Researcher: What is the target, and where is the site?

Modeller: It is subunit IIA of a PTS lactose/cellobiose transporter from Xenorhabdus. The site is a helical surface mixing hydrophobic and charged side chains.

Researcher: The target sequence is: MNRESNILTPVALEIILNAGNAREKSEEAIQYAHKGDFANAHLSLKQARKMMLAAHHAQTEIIQKETQGENFHLDLLFIHAQDTLMTIRSELNLRKELINLYEFIHHMTNTSQ

The starting design, a 77-residue minibinder, is: FFFFFFFYKNRLLKKLIKKLKAQAKKAHKKLNSLGKEDKKKAIKKLLSLVEKVVKMMSSFSSDDSSDSSDDDDDDDD

Structure prediction before any mutation:
Amino acid sequence: MNRESNILTPVALEIILNAGNAREKSEEAIQYAHKGDFANAHLSLKQARKMMLAAHHAQTEIIQKETQGENFHLDLLFIHAQDTLMTIRSELNLRKELINLYEFIHHMTNTSQ
Amino acid sequence: FFFFFFFYKNRLLKKLIKKLKAQAKKAHKKLNSLGKEDKKKAIKKLLSLVEKVVKMMSSFSSDDSSDSSDDDDDDDD
């Protein structure tokens, strides 16, 4: 039933879903890195980044439409989506750093036991 | 206020990771001068510290919740 649904609502839900999926993939990446499986760690992180880019692209399209004159009504759901996007992007950056750190330490193990 | 809490925790985590990177680089430079047992010990310590940061990050995102609800499991008095 569509009763003047805010057109931002499906965008907000898409952002939240993609960002949440990205978080889950980045957590999988950390588990691979803990086990020393850096090929799958980097693959999972790459997948997480793709999901984050999709979420960011949805946000950017709204901004572009506003500059073309379209008016939107911001609501709490869309504000929550922006917060979620920013928070999970920061988590992905931190997990990337942690994976690189696991890999560096693993390299030290390989040079000599 | 959730925004500020998350940003504050992320900044703390960034600082910890930066310190761990510096520790790992220092240990790497000294590995050649360490005996094999000391080298194993240093690597194991570094992995333990990284794991602590990973667990801290998970804790911040899930259940940092509300201080307000004390479990009354404590009978100090």

Modeller: Two of its helices lie against the target. All structures and binding effects here, however plausible, are computed rather than measured. Each trial swaps binder residues in the template, meaning the best design so far.

Researcher: First come A24V, K25I and K36R. Ala24 rests on target Phe104, Lys25 grazes it, and Lys36 has no lasting contact. Does the variant gain or lose affinity?

Modeller: It loses a great deal of predicted affinity, and no reliable pose emerges. Valine and isoleucine branch near the backbone, which may strain helix 1, but no swap is isolated.

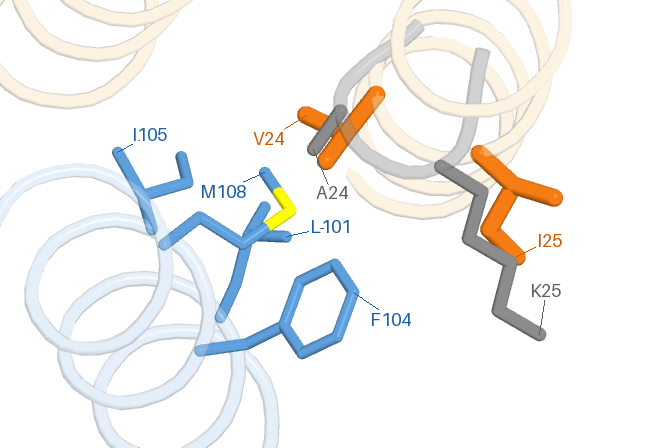
A24V and K25I near target Phe104, with old side chains gray, new ones orange and target residues blue. The close-ups each come from a single predicted structure, whose polar contacts are dashed; some don't hold up in repeat predictions, and the text doesn't count them.

Researcher: Do L20M, K25Y and K36F improve or worsen binding? Leu20 sits against target Leu101, and both lysines are peripheral.

Modeller: They worsen it sharply in the prediction, leaving the placement uncertain. Methionine may fit less snugly than leucine, though the new aromatics could also be responsible.

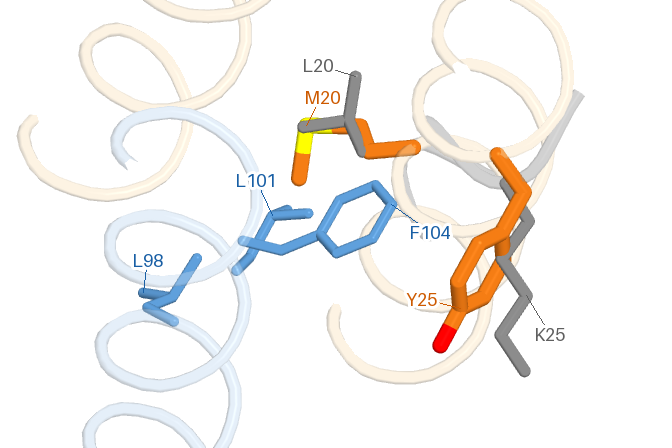
L20M and K25Y near target Leu101 and Phe104.

Researcher: What would you anticipate from K39Y, V50T and S61Q? Val50 meets target Leu101 and Tyr102, Ser61 brushes target Glu91, and Lys39 has no steady partner.

Modeller: A steep predicted decline, without a dependable pose. Threonine keeps valine's shape but puts a hydroxyl into a hydrophobic contact, which is one possible cause.

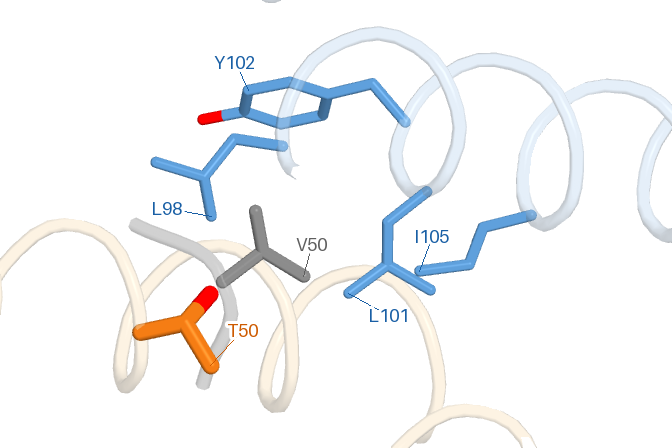
V50T overlaid on the template's pose, near target Leu101 and Tyr102.

Researcher: Would L13V, I43E and E51D be an upgrade? Leu13 touches target Leu94, Ile43 covers target Met108 and Thr109, and Glu51 skims target His34 and Tyr102.

Modeller: No, a predicted downgrade. Val13 still reaches Leu94, Glu43 hydrogen-bonds to Thr109, and Asp51 to His34 and Tyr102. However, position 43 leaves Met108, and binder Lys21 stops packing against target Glu97. The new bonds may not repay the lost packing.

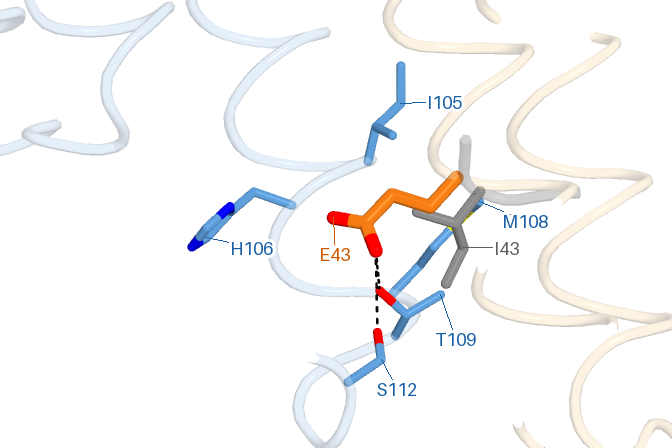
I43E near target Met108 and Thr109.

Researcher: Does V50L alone, at the contact with target Leu101 and Tyr102, raise, lower or preserve binding?

Modeller: It lowers predicted binding. Leucine keeps both partners, and binder Lys21 now touches Leu101 too, so the contacts don't explain it. Space may be tight.

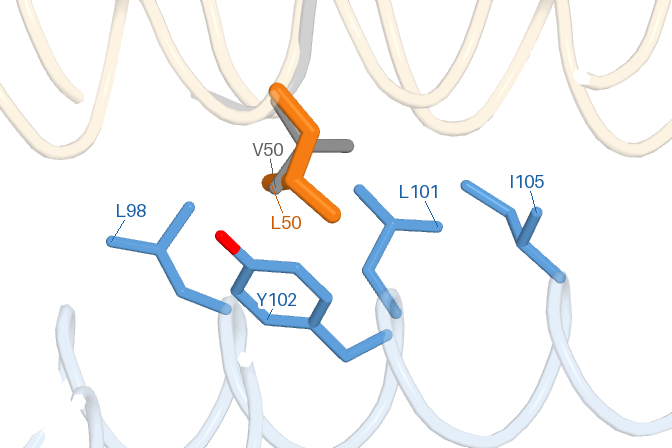
V50L beside target Leu101 and Tyr102.

Researcher: Does V50M, replacing that same valine, gain or lose affinity?

Modeller: It loses heavily in the prediction, with no trustworthy pose. Both longer hydrophobic residues fare worse alone, suggesting that size and shape matter here.

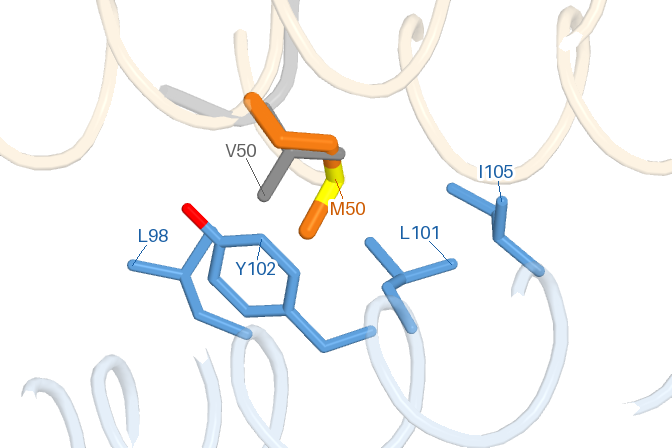
V50M near target Leu98, Leu101 and Tyr102.

Researcher: Do L20A, V50Y and M57R improve or worsen binding? Leu20 and Val50 share target Leu101, while Met57 lies across target Glu91, Leu94 and Arg95.

Modeller: They greatly worsen predicted binding, and the pose is unresolved. Alanine could leave a cavity, tyrosine could crowd the interface, and arginine could repel Arg95.

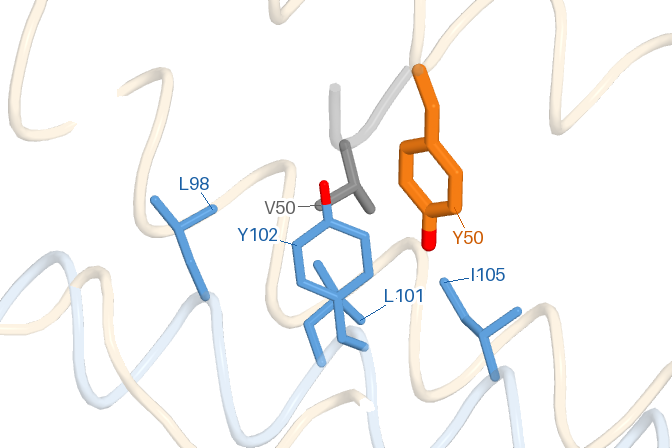
V50Y overlaid on the template's pose, near target Leu101 and Tyr102.

Researcher: What would you anticipate from L46I? Leu46 leans on target Ile105.

Modeller: A large predicted decline, with no convincing pose. The two residues are isomers, so moving the branch toward the backbone probably spoils the fit or the helix.

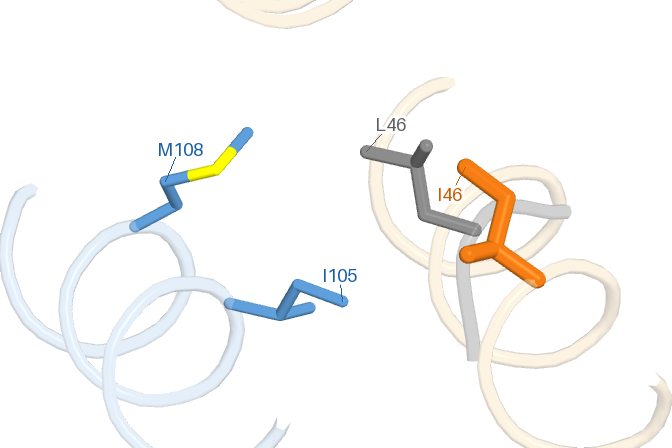
L46I overlaid on the template's pose, near target Ile105 and Met108.

Researcher: Would L47F, V50L and V53F be an upgrade? Leu47 touches target Tyr102 and Ile105, Val50 sits alongside, and Val53 meets target Leu98.

Modeller: No, a severe predicted downgrade, without a credible pose. V50L already hurts alone, and two added rings may overfill this face of helix 2.

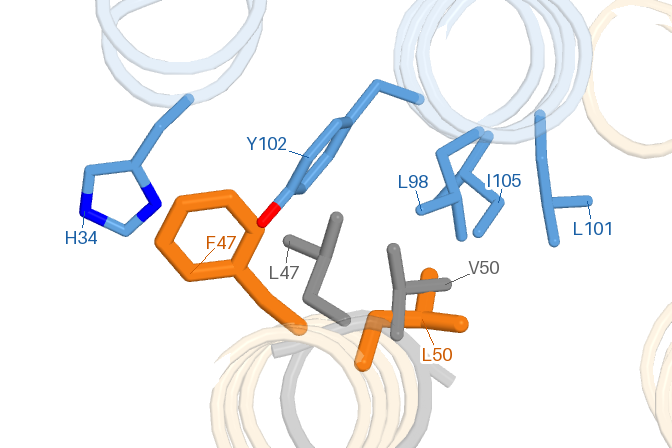
L47F and V50L overlaid on the template's pose, near target Tyr102 and Ile105.

Researcher: Does A24R raise, lower or preserve binding? Ala24 touches only target Phe104.

Modeller: It raises predicted binding and becomes the template. Arg24 forms a salt bridge with target Glu97 and lies along Asn100, Leu101 and Phe104. Its long stem and charged tip probably suit this border between hydrophobic and acidic surface.

The pose also shifts. Binder Phe3 and Phe6 pick up target Ile79 and Asp83 respectively, while binder Lys9 nears the like-charged target Arg23. Binder Leu13 leaves target Leu94, Ile17 leaves target Leu98, and Lys21 gives up its bridge to Glu97.

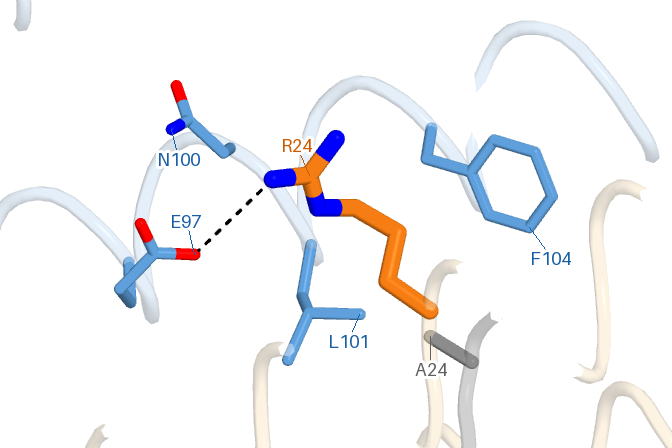
A24R with the binders superimposed, beside target Glu97, Asn100, Leu101 and Phe104.

Researcher: Do R24Y, L47W and S61V gain or lose affinity? Arg24 bridges to target Glu97, Leu47 meets target Tyr102 and Ile105, and Ser61 now hydrogen-bonds to target Glu27.

Modeller: They lose much of the predicted affinity. The pose moves, with Tyr24 against target Leu101, Phe104 and Met108, Trp47 adding target His34, and Val61 touching target Arg23. The salt bridge, the hydrogen bond and the new contacts of binder Phe3 and Phe6 disappear. Extra bulk seems a poor substitute.

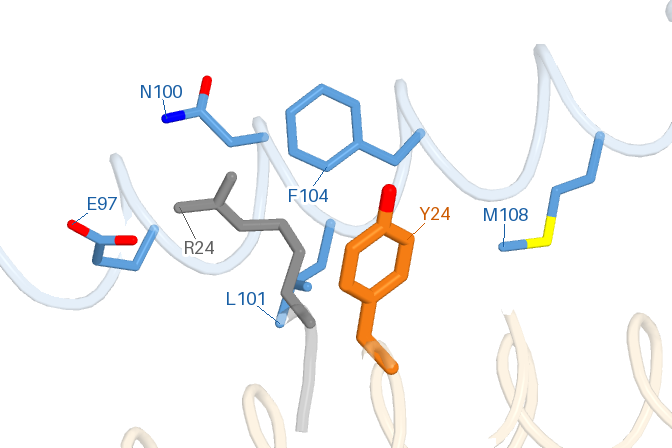
R24Y near target Glu97, Leu101, Phe104 and Met108.

Researcher: Do L16F, K21Y and L46M improve or worsen binding? Leu16 rests on target Leu94, Lys21 on target Glu97, and Leu46 on target Leu101, Phe104 and Ile105.

Modeller: They worsen it greatly in the prediction. Phe16 scarcely reaches Leu94, Met46 loses Leu101, and Tyr21 stays against Glu97 without a positive charge. Looser packing and weaker electrostatic attraction may both contribute.

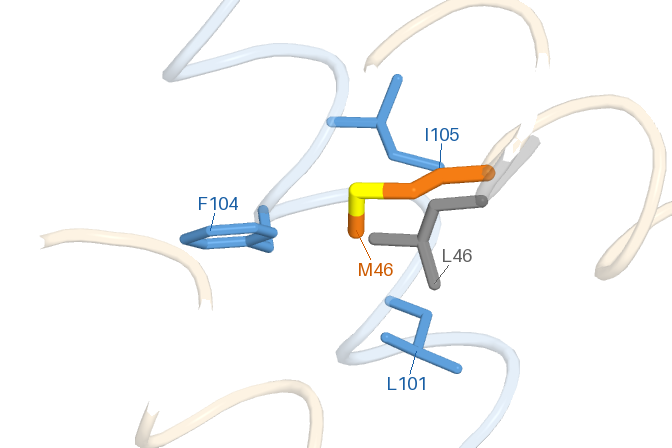
L46M near target Leu101, Phe104 and Ile105.

Researcher: What would you anticipate from F6A, N10E and D67I? Phe6 touches target Asp83 and Thr87. Asn10 meets target Met86 and hydrogen-bonds to target Ser90. Asp67, in a loop, has no regular partner.

Modeller: A predicted improvement, so all three join Arg24 in the template. Ala6 keeps only Asp83, Glu10 retains both interactions, Ile67 stays clear, and binder Lys9 leaves Thr87. The contacts don't explain the gain. Alanine and glutamate favor helices more than the residues they replace, which might help.

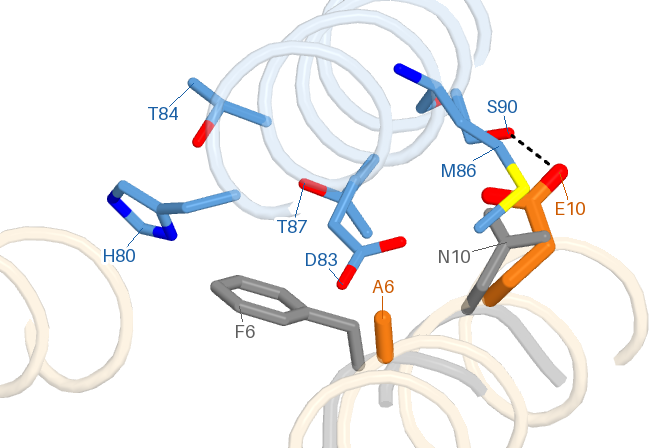
N10E and F6A near target Asp83, Met86, Thr87 and Ser90.

Researcher: Would M57L be an upgrade? Met57 spans target Glu91, Leu94 and Arg95.

Modeller: No, more of a wash in the prediction, so methionine stays. Leucine keeps all three contacts, suggesting either hydrophobic shape serves.

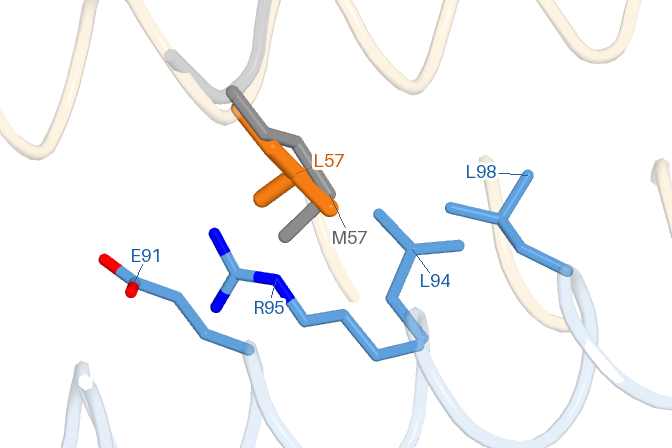
M57L beside target Glu91, Leu94 and Arg95.

Researcher: Do K9V, L20V and H28K raise, lower or preserve binding? Lys9 bridges to target Glu91 near target Arg23. Leu20 touches target Leu94, Glu97, Leu98 and Leu101, and His28 meets target Phe104.

Modeller: They roughly preserve predicted binding, and the template stands. Val9 only grazes target Thr87, Val20 loses Leu94, and Lys28 keeps Phe104. Binder Arg24 loses its bridge, and binder Val54 leaves target Leu98 and Tyr102. Relieving the repulsion with Arg23 might offset these losses.

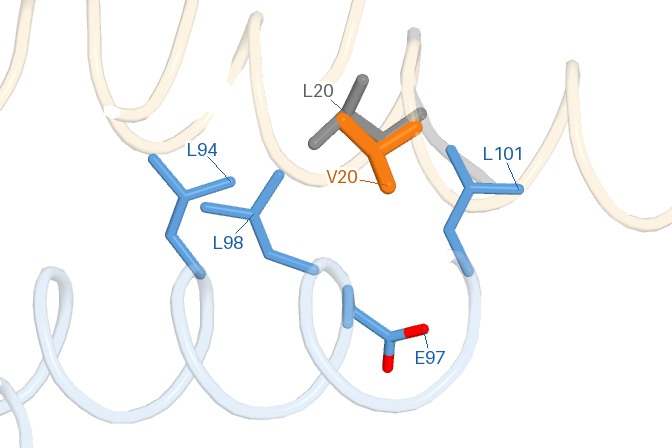
L20V near target Leu94, Glu97, Leu98 and Leu101.

Researcher: Do A6L, R24S and D64E gain or lose affinity? Ala6 touches target Asp83, Arg24 pairs with target Glu97 while contacting Asn100 and Leu101, and Asp64 pairs with target Arg23.

Modeller: They lose predicted affinity. Leu6 moves to target Ile79, Ser24 keeps only Leu101, and Glu64 merely skims Arg23 and its surroundings. A few packing contacts appear elsewhere, but binder Lys9 loses its bridge and Glu10 its hydrogen bond. Shedding so many polar links together probably accounts for the decline.

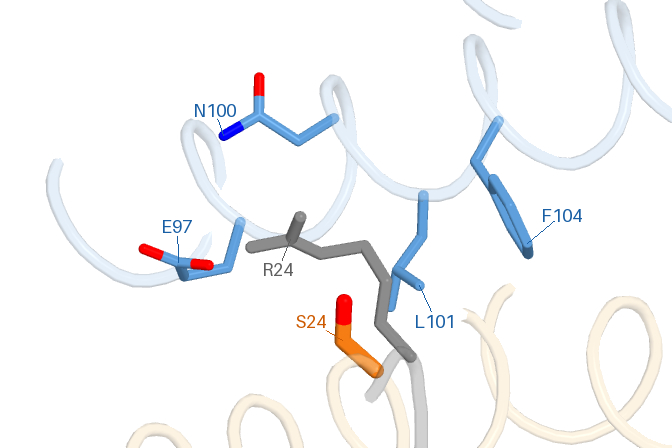
R24S near target Glu97, Asn100 and Leu101.

Researcher: Do F2Y, I17M and L20D improve or worsen binding? Phe2 brushes target Asp83, Ile17 meets target Asn93 and Leu94, and Leu20 sits among three target leucines and Glu97.

Modeller: They worsen predicted binding drastically, and no pose is secure. Aspartate is the likeliest cause, since it would bury a negative charge beside another acid, though it isn't tested alone.

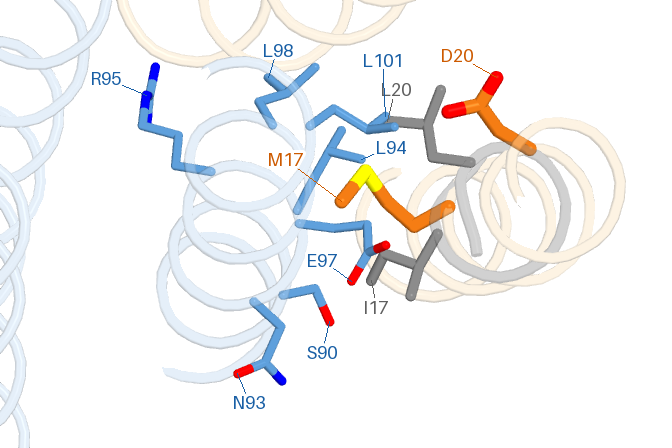
L20D and I17M overlaid on the template's pose, near target Leu94, Glu97, Leu98 and Leu101.

Researcher: Which design is best overall?

Modeller: The one carrying F6A, N10E, A24R and D67I, predicted to bind far better than the start, with a confidently modelled interface: FFFFFAFYKERLLKKLIKKLKAQRKKAHKKLNSLGKEDKKKAIKKLLSLVEKVVKMMSSFSSDDSSISSDDDDDDDD

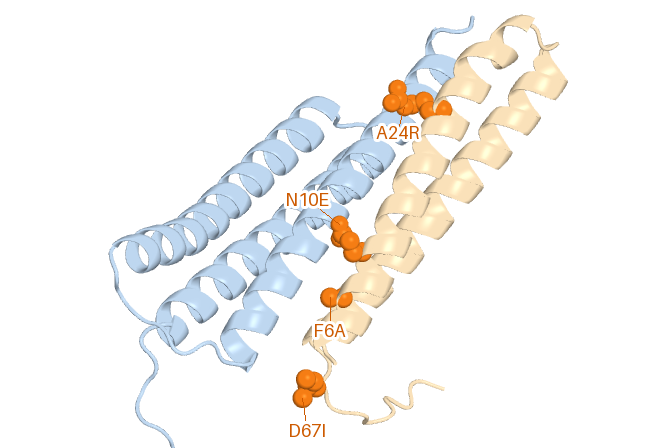
The final complex, with the target pale blue, the binder pale orange and side chains changed from the start as orange spheres.

Researcher: What does this target want from a binder?

Modeller: The predictions favor closely fitted aliphatic side chains along the target strip of Leu94, Leu98, Leu101, Tyr102, Phe104, Ile105 and Met108. Binder Leu20, Ile43, Leu46, Leu47, Val50, Val53, Val54 and Met57 supply much of that cover. Single swaps support leucine at 46 and valine at 50, while 57 accepts methionine or leucine.

At the rim, they favor arginine at binder position 24, reaching target Glu97, although one variant holds level without that bridge. Binder Glu10, Glu51, Ser61 and Asp64 provide further polar links, whose separate worth is untested. The predictions disfavor lengthening Val50 or changing the branching of Leu46 and, less certainly, putting bulky rings or polar groups into the hydrophobic core.